User: The target is a peptide ABC transporter substrate-binding protein from Cyanophyceae, possibly one domain of it: MLQTHIEGTPAPTVSAGHSAHPEKVRHLLFGSEAALQQVIQTLHVLGYAEVNHWTKPLPTGRPGEVMRILTRHLMVE

The starting antibody Fv, numbered sequentially along each chain, is: VH: QVQLVESGGGLIQPGGSLRLSCAVSGFDFSLYAMTWVRQAPGKGLEWVSVIYFGGYAYYADSVVGRFTISRDNSKNTLYLQMNSLRAEDTAVYYCASSDSPFGVDQHLDYWGQGTLVTVSS VL: DIQMTQSPSTLSASVGDRVTITCRASQSISNELAWYQQKPGKAPKLLIYDASSLQSGVPSRFSGSGSGTEFTLTISSLQPDDFATYYCQQYLINTPITFGQGTKVDIK

Model: Every structure here is computed, and every verdict on binding is a prediction from the modeled interface, not a measurement.

User: The first candidate has heavy-chain G54F, Y56Q and Y58W in CDR-H2, plus V104T in CDR-H3. How does it fare?

Model: It underperforms in silico, so the starting design remains the reference. Neither settles into a reliable position on the target, which leaves no contacts to explain the difference.

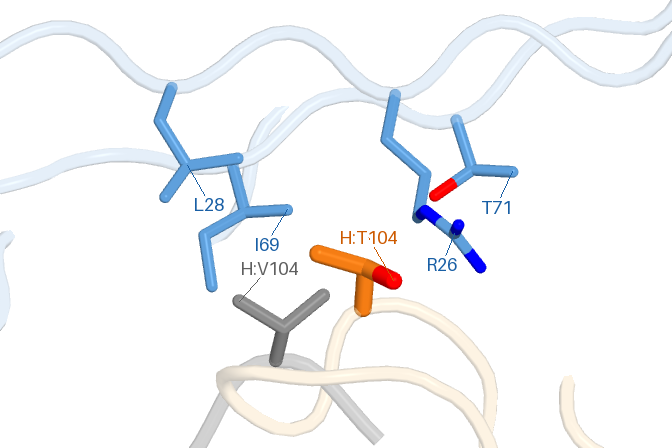
Heavy-chain V104T near target R26, L28, I69 and T71, with the old side chain gray, the new one orange and target residues blue. In every panel, a dashed line is a polar contact in that particular model; the text follows the consensus of the predictions, so the two can differ.

User: What about heavy-chain G54H and F102A with light-chain S30T and D50E?

Model: These are expected to hurt. F102A removes an aromatic ring from CDR-H3 and G54H puts a side chain on a flexible CDR-H2 glycine, but the placement is still uncertain and the cause is unclear.

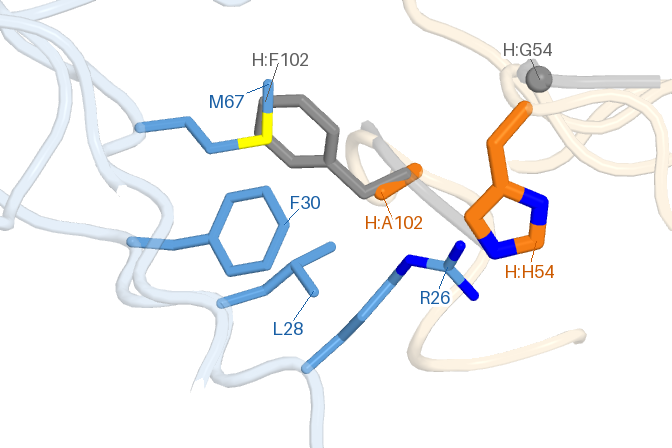
Heavy-chain F102A and G54H in superposed models, with target R26, L28, F30 and M67.

User: And light-chain S52F alone, in CDR-L2?

Model: That mutation is predicted to boost binding, and the candidate becomes the reference. The model now finds a well-defined pose, with the new phenylalanine against H21 in a target loop. An aromatic ring offers histidine a broad nonpolar face that serine lacks, which may help anchor the antibody.

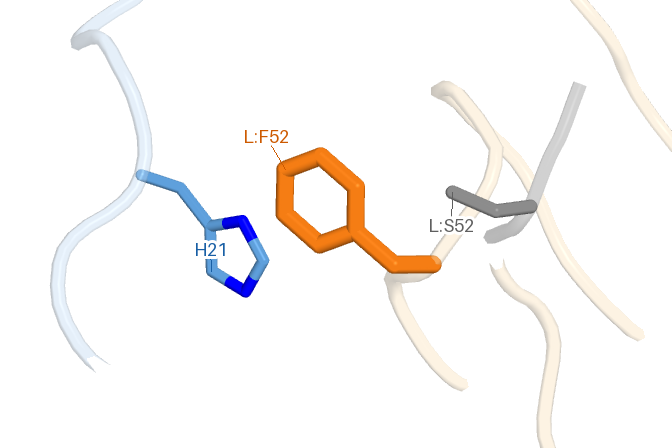
Light-chain S52F beside target H21.

User: Next come heavy-chain F53L and V104W with light-chain E32T and D50W.

Model: The set is predicted to be severely damaging. In the reference, light-chain E32 and D50 both form salt bridges with target K24, and E32 also hydrogen-bonds to target H73. Heavy-chain F53 rests on target T60 and M67, and heavy-chain V104 on target R26, L28 and I69. The candidate has no dependable pose. Removing both acids from a lysine could be costly, as could crowding in a tryptophan, but the effects cannot be separated.

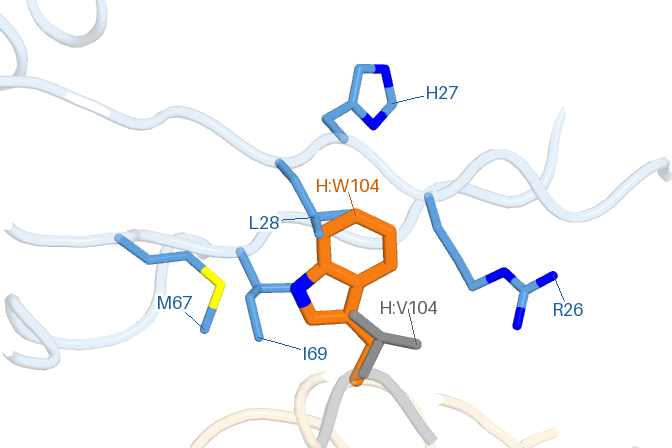
Heavy-chain V104W in superposed models, with target R26, L28, M67 and I69.

User: How do heavy-chain Y56I and V104S do alongside light-chain E32Y and N94V?

Model: They underperform badly in silico, and the pose becomes uncertain. Heavy-chain Y56 gives up the ring that lies on target L58 and P59, and serine makes heavy-chain 104 polar beside hydrophobic residues. In the light chain, tyrosine cannot keep the salt bridge to target K24, nor valine the side-chain hydrogen bonds from N94 to the backbone of target N52 and W54. Any of these could contribute.

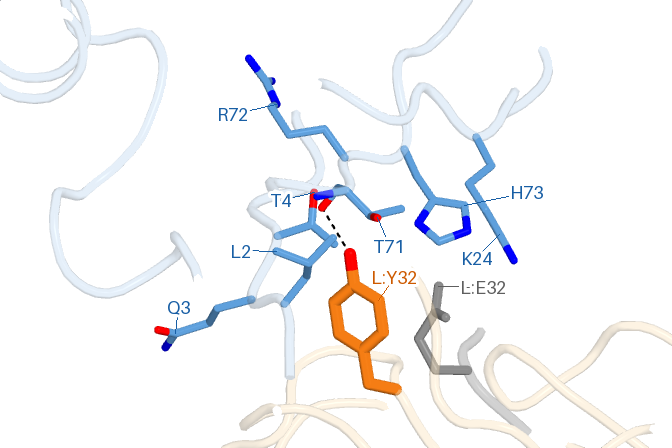
Light-chain E32Y with target K24, T71, R72 and H73.

User: What happens with heavy-chain D105N and light-chain F52W?

Model: The pair is predicted to diminish binding. Heavy-chain D105, in CDR-H3, forms salt bridges with both K24 and R26 on a target strand, and asparagine keeps its shape without its charge. Tryptophan enlarges the ring facing target H21. No clear pose survives, and this candidate alone cannot show which change matters.

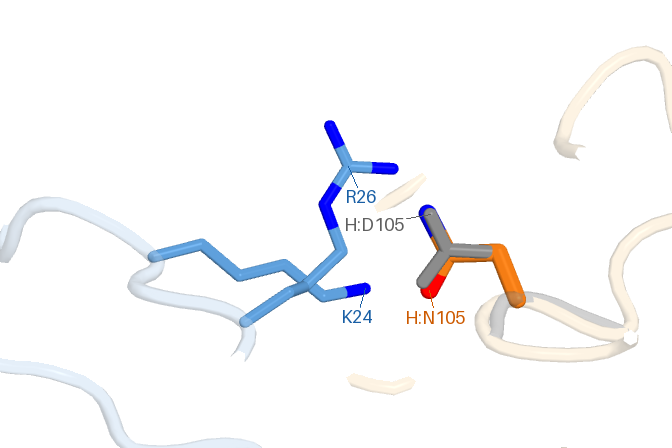
Heavy-chain D105N in superposed models, with target K24 and R26.

User: Suppose we take heavy-chain Y56W with light-chain S30R, F52N and I93L.

Model: That combination is expected to hurt, and the model cannot place it reliably. Light-chain S30 hydrogen-bonds to target H73 in the reference, and arginine is much longer and positively charged. F52N removes the ring at target H21, perhaps undoing the earlier gain. The other two mutations reshape side chains that meet the target: heavy-chain Y56 at L58 and P59, and light-chain I93 at T55 and I69.

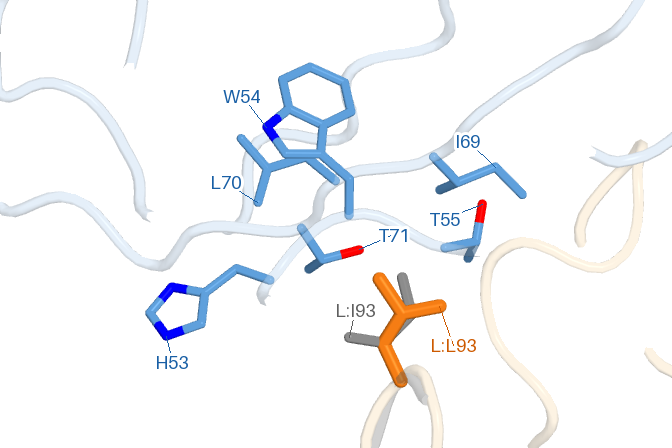
Light-chain I93L in superposed models, with target H53, T55, I69 and T71.

User: What does light-chain I93F do by itself?

Model: It is predicted to be damaging. The CDR-L3 isoleucine nestles against target T55 and I69, whereas phenylalanine leaves the complex without a convincing pose. This spot seems to need a particular shape as well as hydrophobicity, and a flat, bulky ring may fit it poorly.

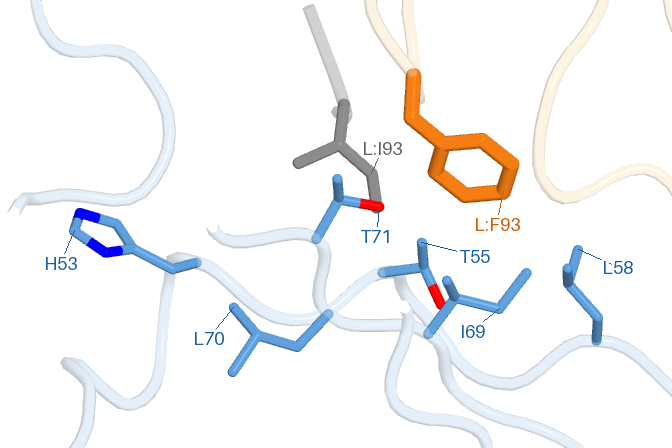
Light-chain I93F with target T55, L58, I69 and T71.

User: Now consider heavy-chain Y52W with light-chain N31T, D50Y and I93M.

Model: This candidate also underperforms in silico, with no settled pose. In the reference, heavy-chain Y52 touches target L58 and light-chain N31 touches target H73. D50Y removes a salt bridge to target K24, while I93M replaces the branched side chain at target T55 and I69 with a flexible one. Those last two are plausible causes, though neither is isolated.

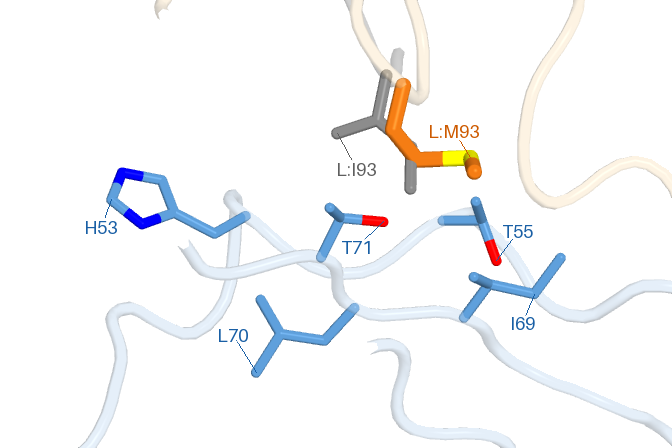
Light-chain I93M in superposed models, with target T55, I69 and T71.

User: And light-chain F52W on its own?

Model: It is predicted to be tolerated, with essentially no change, so the reference keeps phenylalanine. Tryptophan lies against target H21 too, and light-chain N31 picks up a hydrogen bond to target H73. Either ring appears to serve. That points to heavy-chain D105N, with its lost charge, as the likely problem in the earlier pair.

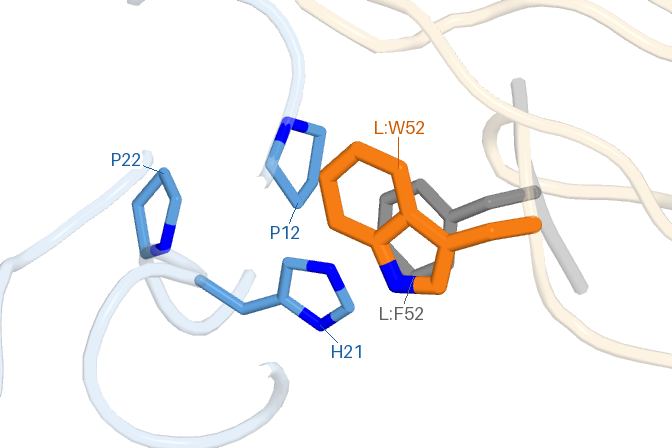
Light-chain F52W with target P12, H21 and P22.

User: What about heavy-chain Y58R and V104N with light-chain S30G and F52L?

Model: Together they are predicted to diminish binding sharply, and the pose is no longer trustworthy. Heavy-chain Y58 only grazes target K56 and L58, but arginine would bring a positive charge near that lysine. V104N puts a polar amide by target L28 and I69. In the light chain, glycine drops the hydrogen bond to target H73, and leucine replaces the ring at target H21. The blame may be shared.

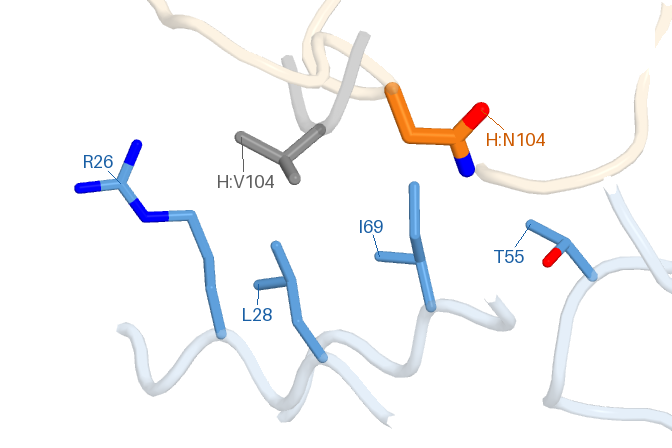
Heavy-chain V104N in superposed models, with target R26, L28, T55 and I69.

User: How does heavy-chain S100T fare with light-chain Y91K?

Model: The pair outperforms the reference in silico and takes its place. The contacts do not explain why. Heavy-chain 100 goes from a hydrogen bond with target R26 to a glancing touch. Light-chain Y91 only brushes target K24, and lysine now puts a like charge beside it. Light-chain N94 also loses its hydrogen bond to the backbone of target W54.

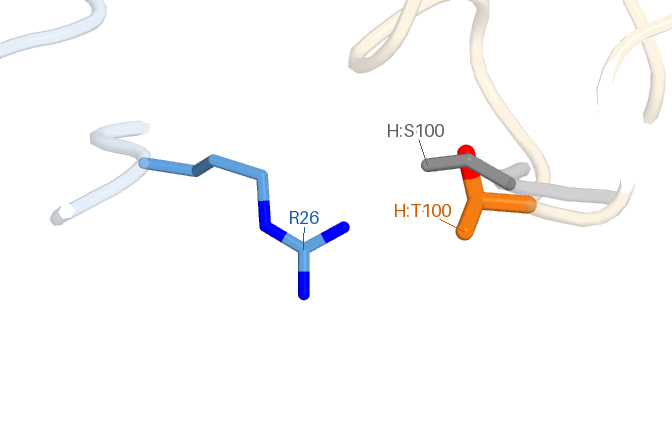
Heavy-chain S100T beside target R26.

User: Next are heavy-chain F102Y and V104A with light-chain S30N and N31I.

Model: These are predicted to be advantageous, and all four carry forward. Heavy-chain Y102 keeps the phenylalanine's contacts with target L28 and M67. Heavy-chain A104 retains only target L28, so valine's reach to R26 and I69 appears dispensable here. In CDR-L1, N30 sits more fully against target H73 than serine does, and I31 adds target P22 to its H73 contact. Light-chain E32 also settles against target K24. Closer CDR-L1 packing may account for the gain, but no mutation can be credited alone.

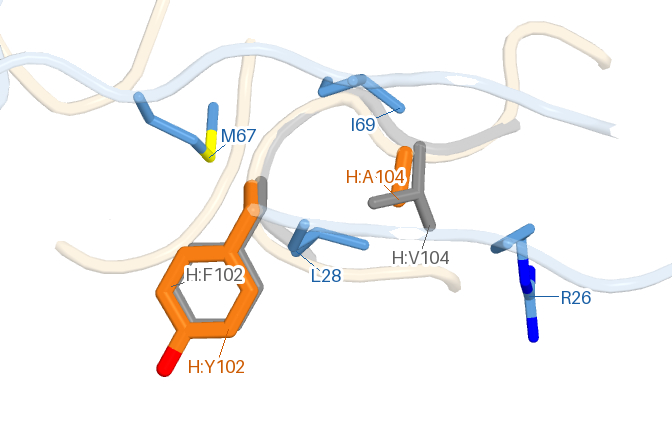
Heavy-chain F102Y and V104A with target R26, L28, M67 and I69.

User: What if light-chain K91Y restores the original tyrosine?

Model: The reversion is expected to hurt, so lysine stays. It removes the like charge near target K24 and brings back the hydrogen bond from light-chain N94 to the target W54 backbone. Heavy-chain T100 and light-chain I93 gain packing on target R26 and T55, respectively. However, light-chain I31, E32 and N94 lose their packing on target P22, K24 and H53, respectively. Position 91 may therefore act indirectly, through how the neighboring loops sit.

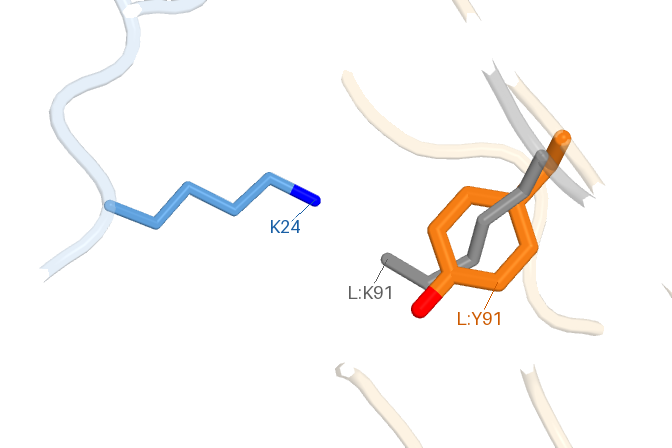
Light-chain K91Y in superposed models, beside target K24.

User: And heavy-chain Y52L with light-chain E32Y?

Model: A large drop in binding is predicted, with no reliable pose. Leucine removes the heavy-chain ring on target L58. Light-chain E32 lies against target K24 and H73, with a salt bridge to the first and a hydrogen bond to the second, and tyrosine cannot supply its charge. Every candidate that replaces this glutamate fares much worse, which suggests it matters, although it never changes alone.

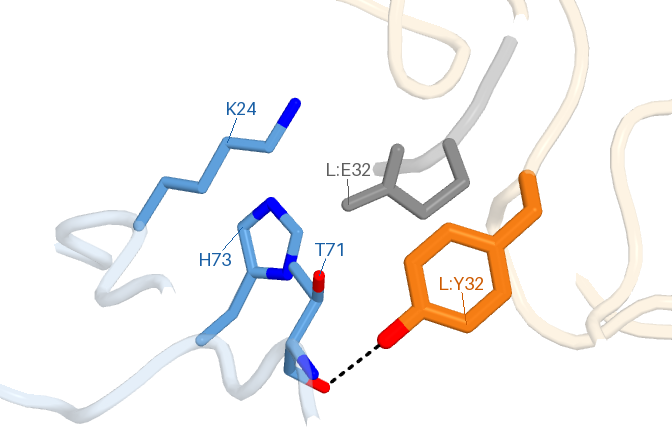
Light-chain E32Y with target K24, T71 and H73.

User: What does light-chain N94G do?

Model: It is expected to be neutral, and the reference stands. Asparagine hydrogen-bonds to the backbone of target N52 and leans on target H53, both in a helix, while glycine merely skims target T55. Those asparagine contacts seem to add little, or glycine's flexibility makes up for them.

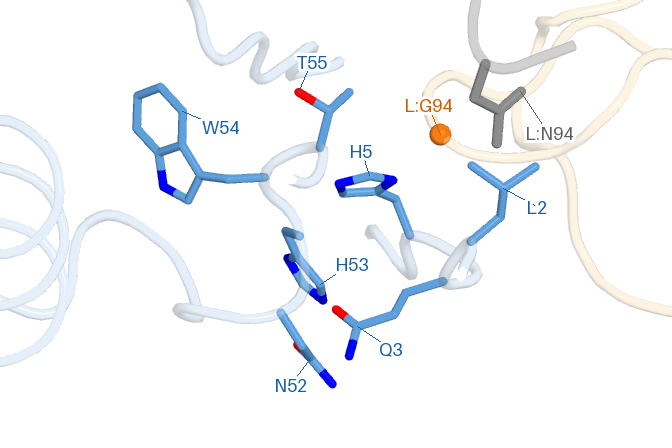
Light-chain N94G with target N52, H53, W54 and T55.

User: How about heavy-chain Y52W and Y58E with light-chain K91Y and L92D?

Model: This set is predicted to boost binding and becomes the reference. Heavy-chain W52 extends the tyrosine's contact with target L58 to M67 and I69. Heavy-chain E58 trades packing on target L58 for a salt bridge with target K56, which heavy-chain Y56 now leans on too. Light-chain Y91 hardly reaches target K24, light-chain 92 makes no lasting contact before or after, and light-chain N94 shifts its hydrogen bond from the target N52 backbone to that of H53.

Since K91Y alone underperforms, the CDR-H2 pair is the likeliest source of the gain, though L92D cannot be excluded. Y52W also appears in an earlier candidate that underperforms, perhaps because of its companions there.

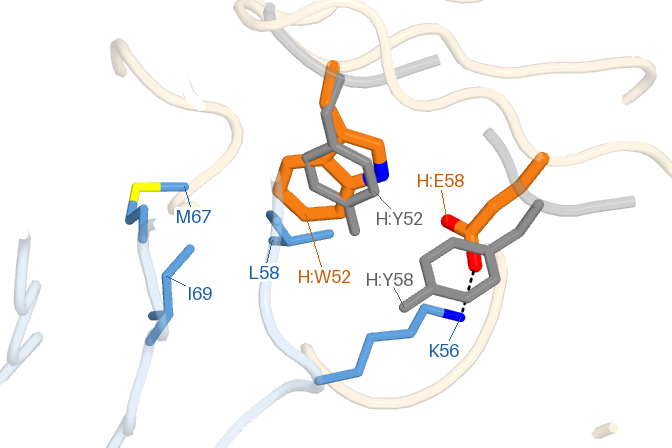
Heavy-chain Y52W and Y58E with target K56, L58, M67 and I69.

User: Which design comes out best overall?

Model: This last candidate, which far outperforms the start in silico and has a confidently modeled interface. It carries heavy-chain Y52W, Y58E, S100T, F102Y and V104A, and light-chain S30N, N31I, S52F and L92D.

Its sequence is: VH: QVQLVESGGGLIQPGGSLRLSCAVSGFDFSLYAMTWVRQAPGKGLEWVSVIWFGGYAEYADSVVGRFTISRDNSKNTLYLQMNSLRAEDTAVYYCASSDTPYGADQHLDYWGQGTLVTVSS VL: DIQMTQSPSTLSASVGDRVTITCRASQSINIELAWYQQKPGKAPKLLIYDAFSLQSGVPSRFSGSGSGTEFTLTISSLQPDDFATYYCQQYDINTPITFGQGTKVDIK

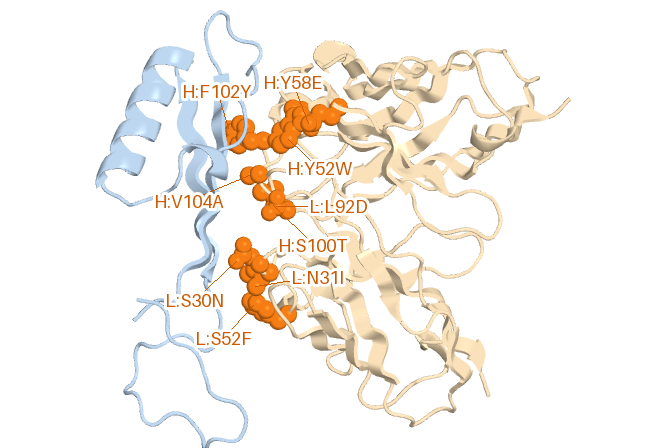
The whole final complex, with the target pale blue, the antibody pale orange and side chains that differ from the start as orange spheres.

User: What does this target want from a binder?

Model: The predictions favor acids facing its basic residues: light-chain E32 and D50 at target K24, heavy-chain D105 at target K24 and R26, and heavy-chain E58 at target K56.

They also favor aromatic cover for its hydrophobic surface. Heavy-chain W52, F53, Y56 and Y102 together span target L28, F30, L58, P59, T60, M67 and I69. A small nonpolar residue at heavy-chain 104 suits target L28, and isoleucine at light-chain 93 suits target T55 and I69. Target H21 favors phenylalanine or tryptophan at light-chain 52, while target H73 is met by light-chain N30, I31 and E32. Light-chain 94 can do without its side chain.

The models argue against neutralizing the acids around target K24 or putting phenylalanine at light-chain 93. Bulky or polar residues at heavy-chain 104 and nonaromatic ones at light-chain 52 also look unfavorable, though that evidence comes mostly from combined mutations.